Student: The target is the pEK499-p136 HEPN domain-containing protein from Zhongshania antarctica.

Target sequence: MTKYRPYQEITAQSINVATLMGLFNDLEKRSDNAAALTPVVVFLAFSMESYINSLGAQHLDIWDELERLPWKKKITILHKTVSKSPDWGSPPLQFASQIFKLRDRLAHGKPEIVYGPVLNSEEEAVEVLRNPTIFQPDWYSTINKVWLLESKNKFRTLMVYLGELFDRHESDHLAIAYTGIEELPDKNF

Starting minibinder: MRRPDEPRRVRIDEVPNIDADDFLDPDNLKFVVRAEDIVITLDVANGEIDVSGEPGLATFSLADLLDPDRDPWDRALDLQLAVLRYLRENR

Co-folded model of the target and the binder:
Amino acid sequence: MTKYRPYQEITAQSINVATLMGLFNDLEKRSDNAAALTPVVVFLAFSMESYINSLGAQHLDIWDELERLPWKKKITILHKTVSKSPDWGSPPLQFASQIFKLRDRLAHGKPEIVYGPVLNSEEEAVEVLRNPTIFQPDWYSTINKVWLLESKNKFRTLMVYLGELFDRHESDHLAIAYTGIEELPDKNF
Amino acid sequence: MRRPDEPRRVRIDEVPNIDADDFLDPDNLKFVVRAEDIVITLDVANGEIDVSGEPGLATFSLADLLDPDRDPWDRALDLQLAVLRYLRENR
Repeated sequence: MTKYRPYQEITAQSINVATLMGLFNDLEKRSDNAAALTPVVVFLAFSMESYINSLGAQHLDIWDELERLPWKKKITILHKTVSKSPDWGSPPLQFASQIFKLRDRLAHGKPEIVYGPVLNSEEEAVEVLRNPTIFQPDWYSTINKVWLLESKNKFRTLMVYLGELFDRHESDHLAIAYTGIEELPDKNF
Repeated sequence: MRRPDEPRRVRIDEVPNIDADDFLDPDNLKFVVRAEDIVITLDVANGEIDVSGEPGLATFSLADLLDPDRDPWDRALDLQLAVLRYLRENR
């Protein structure tokens, strides 16, 4: 008699994208909270890299050997697998570069000094310090609510750009979770 | 395509809806039920269902699957069960 076994496949991609969904929902519903901004960048980067690895694993038998390569090399390999070249000047790949650079600054950044203007008096220097937001590096000032909310569609465009390299059903590469039932032999199971 | 030496599987794929205004809203997820050449997409946000590879299933019970008062996950599970029963009886 045929037996049946339920299963779920949970991947880094599914976990990262589900977290990203929650972070964007919070960002949309709350007033400005500076601490809520950088996690969105981190999980955009995690979601992008796990999506790249999911595509690689589906289409290259040797992907276990390649999965730790820099993201640019992995994107190049994906394109060459289908006899194409990456369009590095295109908006999707420019967005990917932006997010991965921000992730790198957040994860591996060293201390940096931001200087104000040279001034003639102590009083002038103290007055400049009353507004400390002028001392944020440019890369950190990029991370704001408006820019992050706009990044949802840029992330969609990147997922589509990379997925369209391959002639597969969209659920094969866009899916974030799989829940299944498998039929088993009528033996010891 | 199923290989001869692999178990038969019917799965539900949870897919971000790239056609929705907010594809990262979990309320907009599509549920794609797949087995062999059968592919059935339940697009909850748009109230649509698309069937390929299963003409009999498409004509038989899909109207109940579009009931907006039912939990979308429960509808996907009912669809998964319907595909399992179809495959047992017809393949």

Tutor: All structures and binding effects here are computed, not measured.

Student: What do the binder mutations I12->V and R34->E do?

Tutor: Computed binding goes down sharply. V12 keeps the strand's backbone hydrogen bond to target T179. But R34 had a hydrogen bond to target S171 and a salt bridge to D172, and E34 makes neither. Placing acid near acid probably hurts, though the shorter V12 may share the blame.

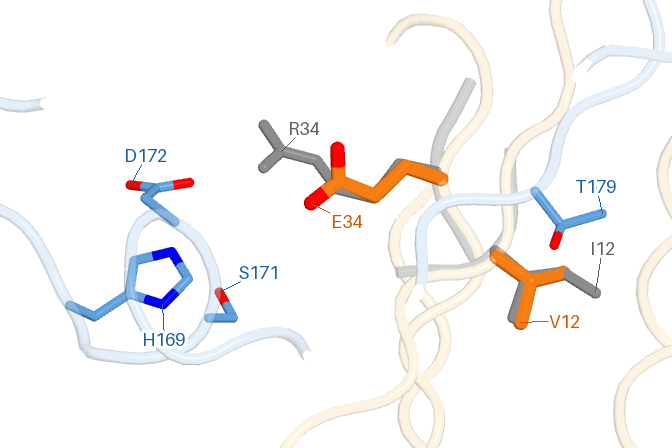
I12->V and R34->E near target S171, D172 and T179, with old side chains gray, new ones orange and target residues blue. Here and below, any dashes link polar atoms that lie close in one sampled model; the text goes by what most predictions agree on, which may be fewer bonds.

Student: And R11->Q with E14->Q?

Tutor: Predicted affinity holds about level, so the starting design remains the running best. Q11 still rests against target Y178 and adds a hydrogen bond to Y7. Q14 keeps the backbone bonds to target I176 and A177, which need no charged side chain.

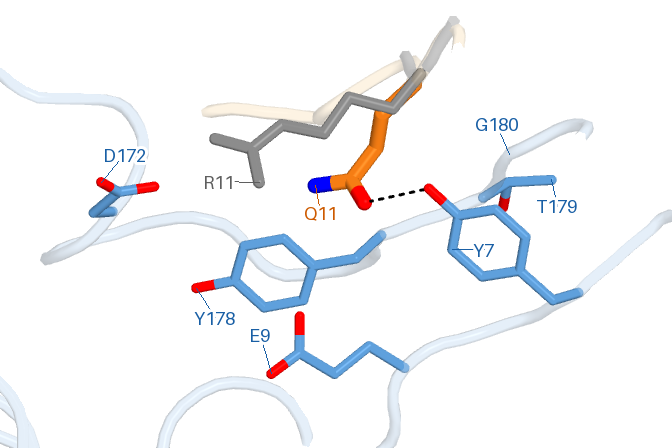
R11->Q near target Y7, E9 and Y178.

Student: What about I12->S and I18->R?

Tutor: The design is predicted to bind far worse, with no reliable placement on the target. Binder I18 lay against target R156, V160 and L174, so arginine would bring like charge to a partly oily patch. Serine also removes hydrophobic bulk from the binder's pairing strand. Either could be responsible.

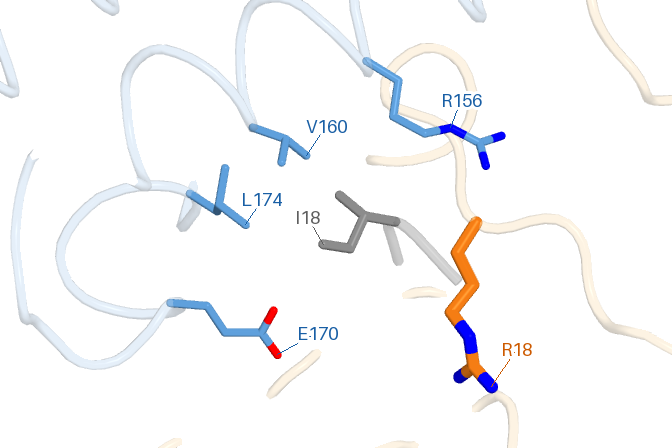
I18->R, overlaid on the earlier pose, near target R156, V160 and L174.

Student: How does D22->E with R34->E fare?

Tutor: It scores below the running best. In the binder's loop, E22 loses the salt bridge to target K152 while staying near the like-charged E28. E34 again gives up target S171 and D172, so both mutations cost a charge pair.

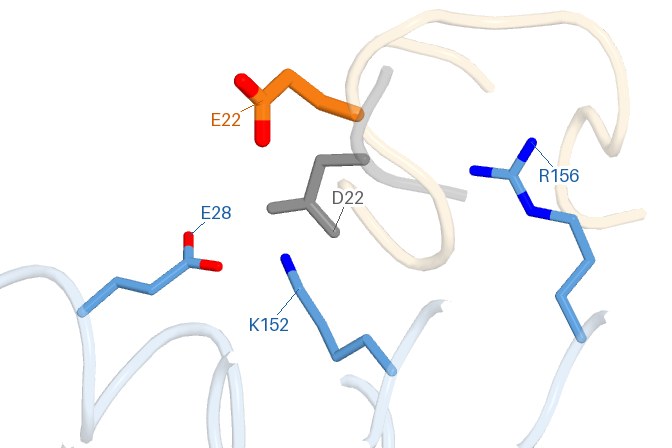
D22->E near target E28, K152 and R156.

Student: Suppose we take D13->S and P16->S.

Tutor: Predicted affinity falls steeply. On the binder's first strand, S13 still touches target Y178 but lacks aspartate's hydrogen bond to S171. S16 keeps target L174 but loses I176. Serine may be too short for one role and too polar and flexible for the other.

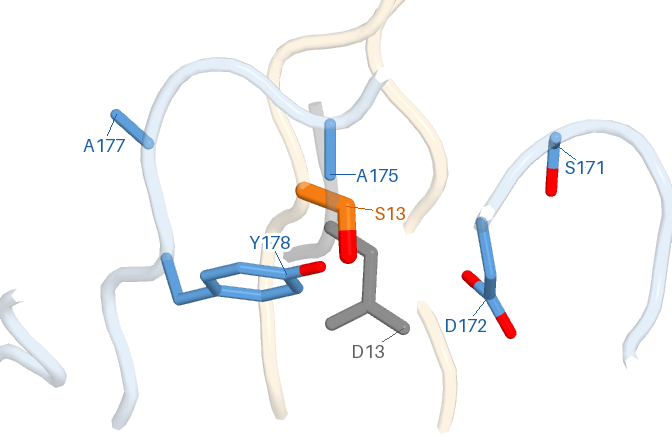
D13->S near target S171, D172 and Y178.

Student: What happens with I18->L and D50->R?

Tutor: Computed binding goes up, and this becomes the running best. L18 trades target V160 and L174 for M21, stays against R156 and bonds through its backbone to K152. Nearby, binder D22 gains a hydrogen bond to target N25, and F23 reaches M21 and F24. Leucine's shape seems to reseat the loop. Position 50 has no lasting contact either way, but removing an acid could help near this acidic surface.

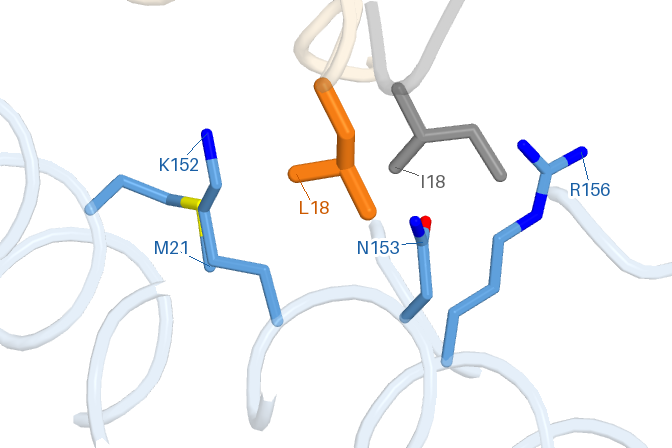
I18->L, with the old binder overlaid on the new pose, near target M21, K152 and R156.

Student: From there, what do E14->I and F23->L give?

Tutor: The pair is predicted to be tolerated, without a gain, and is not kept. I14 preserves the backbone bonds and adds contact with target I176. The smaller L23 holds target M21 and F24, gives up E28 and K152, and gains a backbone bond to N25.

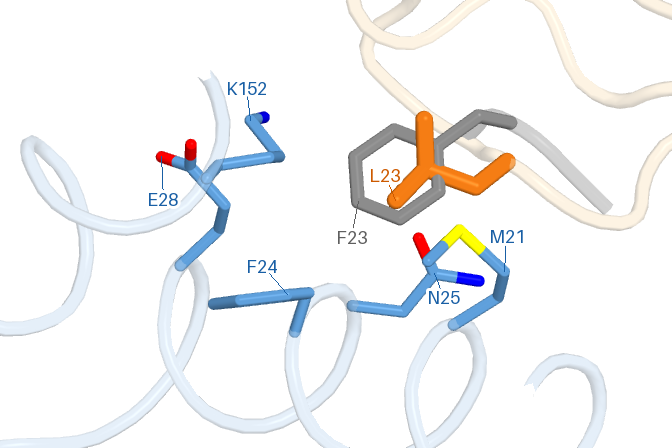
F23->L near target M21, F24 and N25.

Student: And E14->I alongside D5->G?

Tutor: That design is predicted to bind worse. Binder D5 only grazed target P185, and G5 has no stable contact. I14 behaves as before, and binder Q80 loses its bond to target T179, but that also happened in the previous design. The contacts leave the drop unexplained.

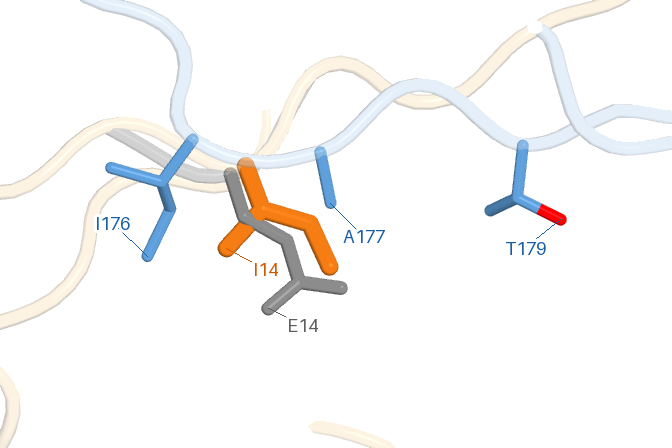
E14->I near target I176, A177 and T179.

Student: How about F23->L with S52->E?

Tutor: Predicted affinity rises, so both mutations join the running best. L23 nestles against target M21, F24 and N25, again bonding to N25 through its backbone. On the binder's fourth strand, S52 had no steady partner, whereas the longer E52 hydrogen-bonds to target H169. That bond may matter, since F23->L brought no gain with E14->I, but neither mutation appears alone.

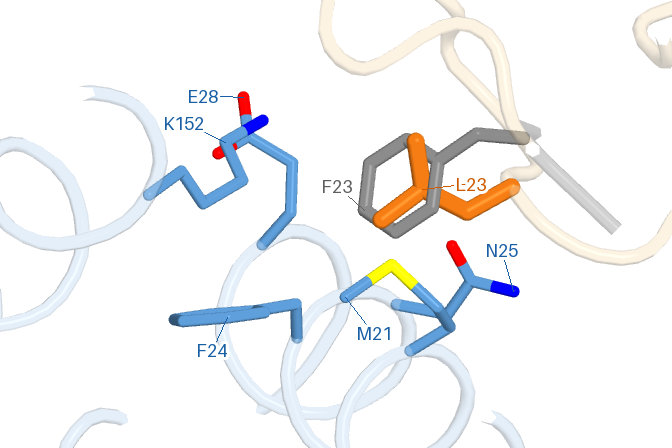
F23->L near target M21, F24, N25, E28 and K152.

Student: What comes of I12->V and R34->N?

Tutor: Computed binding goes down heavily, and the complex cannot be modelled with confidence. Asparagine is short and neutral, so it cannot replace the salt bridge to target D172. Charge repulsion alone therefore seems an incomplete account of position 34, though V12 again clouds the comparison.

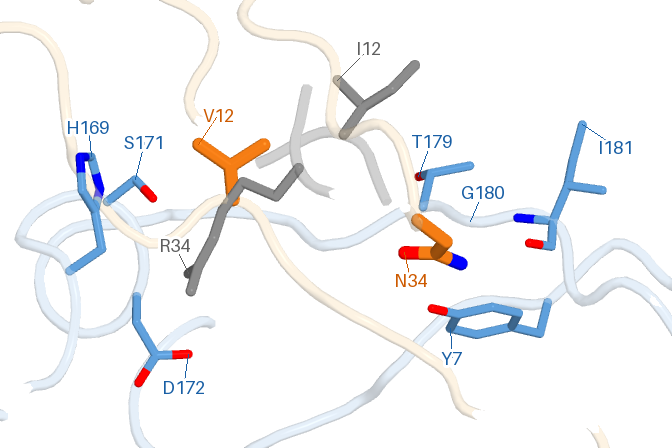
R34->N and I12->V, overlaid on the earlier pose, near target S171, D172 and T179.

Student: What if we choose D13->W and E14->A?

Tutor: It scores far below the running best. W13 still hydrogen-bonds to target S171 and lies against A175 and Y178, but binder V32 and R34 lose their contacts with S171. The bulky ring may crowd them out. A14 keeps its backbone bonds but no longer sits snugly against target A177.

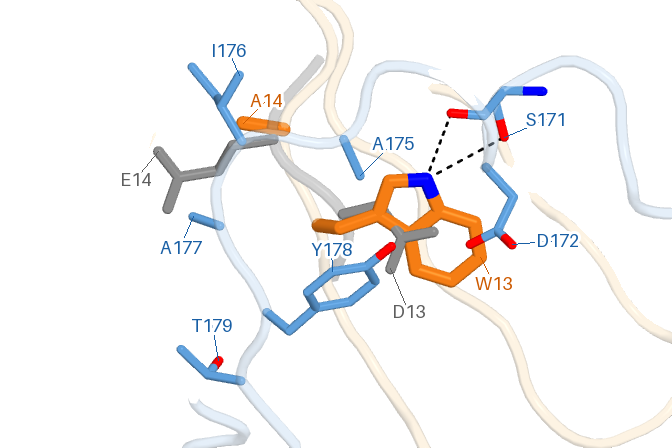
D13->W and E14->A near target S171, A175, A177 and Y178.

Student: And R8->L with E14->I?

Tutor: Together they are predicted to be damaging. L8 retains the backbone bond to target E183 but cannot form arginine's salt bridge with it. I14 again adds contact with target I176. The lost charge pair is a plausible cause, although I14 has also appeared in another weaker-scoring design.

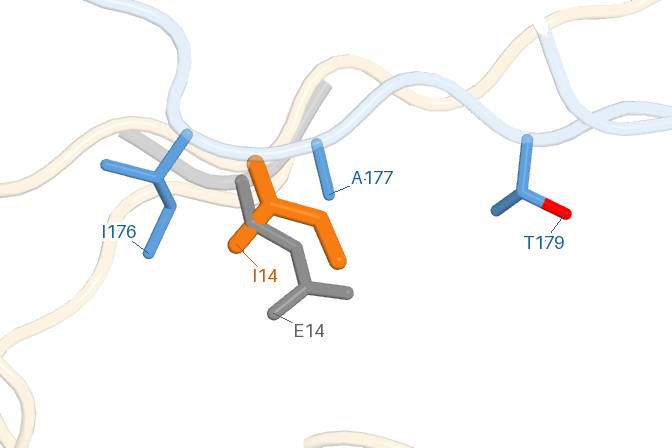
E14->I beside target I176 and A177.

Student: What do L23->R and V39->R do?

Tutor: Predicted affinity falls, despite new salt bridges. R23 pairs with target E28 but comes close to the positive K152, and binder L18 loses its bond to K152. R39, on the third strand, reaches target S171 and D172, while binder D13 loses S171. The new contacts may simply displace better ones.

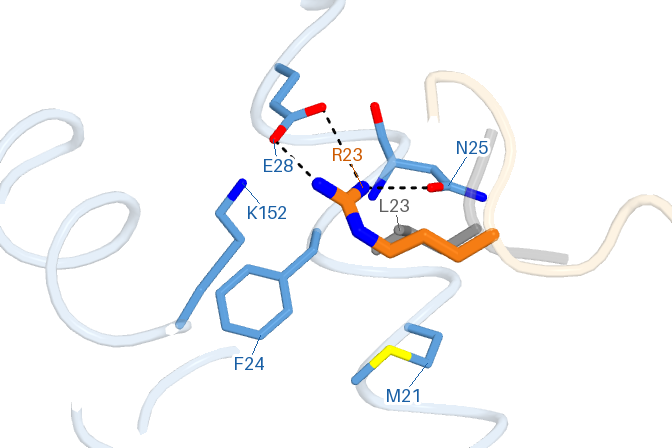
L23->R near target N25, E28 and K152.

Student: How do L29->I and L84->M compare?

Tutor: They score about even with the running best and are not kept. Binder position 29 only brushes target I176 with either residue. On the binder's helix, M84 keeps target I181 and extends to Y4. These peripheral positions seem to accept similar hydrophobic residues.

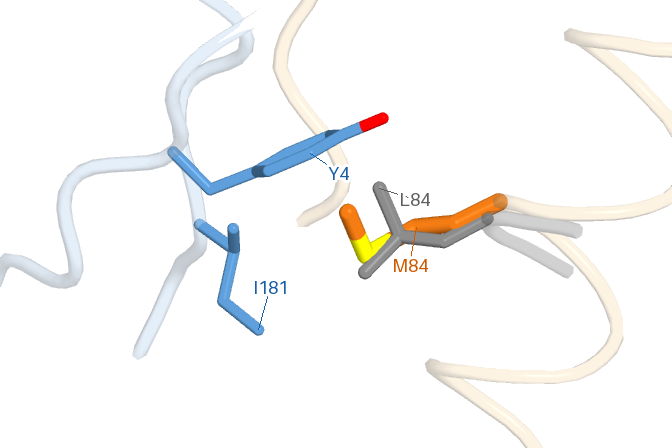
L84->M near target Y4 and I181.

Student: What about L18->D and D22->H?

Tutor: The design is predicted to bind much worse. D18 forms a salt bridge with target R156 but loses M21 and the backbone bond to K152. H22 only skims target N25 and K29, losing the hydrogen bond to N25. A charge pair apparently cannot make up for the loop's lost hydrophobic and polar anchors.

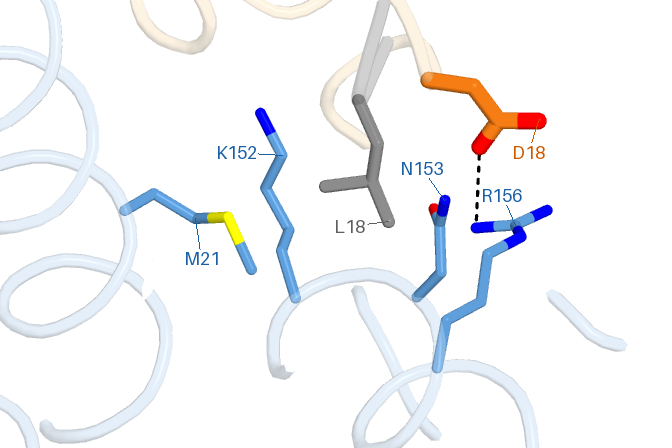
L18->D near target M21, K152 and R156.

Student: And P7->M with R34->A?

Tutor: Computed binding goes down a long way, leaving no dependable pose. Binder P7 lay against target E182 just ahead of the first strand, and methionine lacks its rigidity. Alanine cannot reach target S171 or D172. Every design replacing R34 has scored lower, though each carried another mutation.

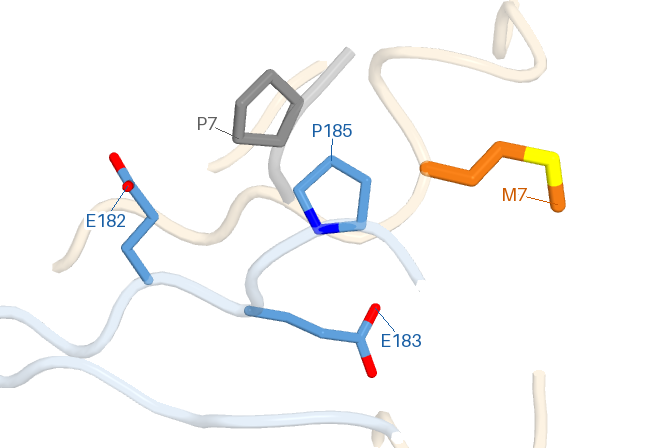
P7->M, overlaid on the earlier pose, near target E182, E183 and P185.

Student: What is the effect of L23->F and W73->F?

Tutor: Predicted affinity falls. F23 regains target E28 and K152 but loses the backbone bond to N25. On the binder's helix, F73 touches target T179 as tryptophan did, while binder R34 loses its bond to S171. Leucine may suit the loop better, or the smaller ring at 73 may support the interface less well.

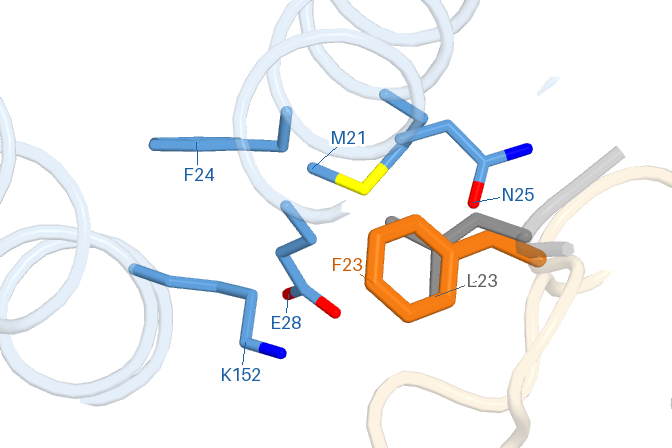
L23->F near target F24, N25, E28 and K152.

Student: And P7->E with R88->E?

Tutor: These are predicted to be severely damaging, and no trustworthy pose emerges. E7 would put an acid beside target E182 and E183, and binder R88 had only slight contact with target Y4. Repulsion is plausible, but methionine at 7 also accompanied a large drop, so losing proline itself may matter.

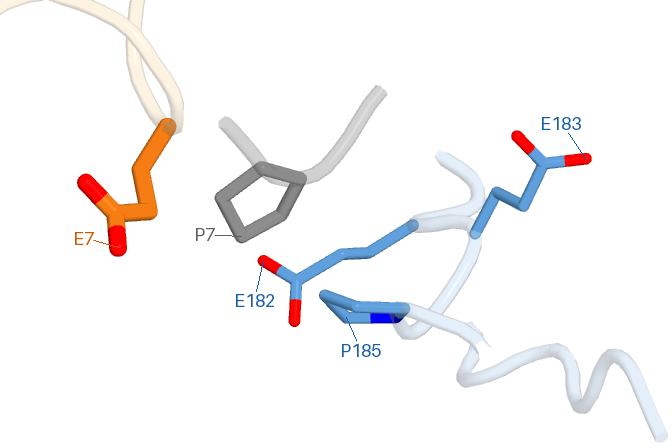
P7->E, overlaid on the earlier pose, beside target E182 and E183.

Student: Which design comes out best overall?

Tutor: The one carrying I18->L, F23->L, D50->R and S52->E. It is predicted to bind far better than the start, with a confidently modelled interface.

Its sequence: MRRPDEPRRVRIDEVPNLDADDLLDPDNLKFVVRAEDIVITLDVANGEIRVEGEPGLATFSLADLLDPDRDPWDRALDLQLAVLRYLRENR

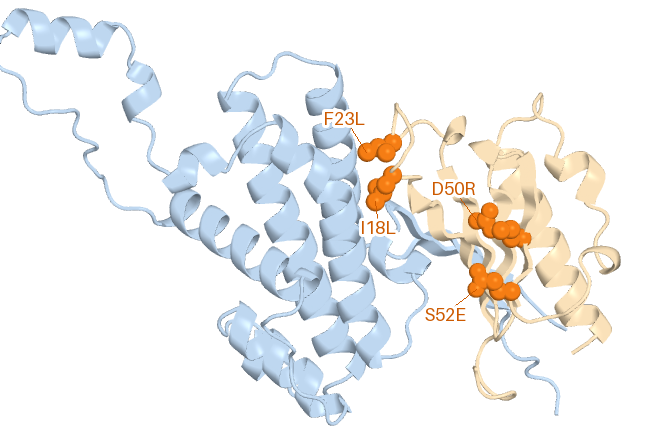
The final complex, with the target pale blue, the binder pale orange and side chains that differ from the start as orange spheres.

Student: So what does this target want from a binder?

Tutor: The predictions favor a strand that pairs with target I176 to E183 through the backbone of binder positions 8, 10, 12 and 14. They favor keeping P7 and I12, with R8 and R9 facing target E183 and E182. Around target S171 and D172, they favor the compact D13 and the long, positive R34, with E52 reaching H169.

In the binder's loop, they favor P16, L18 and L23 as a hydrophobic cover for target M21 and its neighbors, plus D22 bonding to N25. Binder W73 rests against target T179, and positions 11, 14, 29 and 84 allow some variation.

Since mutations came in pairs, individual roles remain inferences. Still, the predictions argue against shrinking I12, replacing R34 or P7, crowding target S171, and putting charges at binder positions 18 or 23, even when a new salt bridge forms.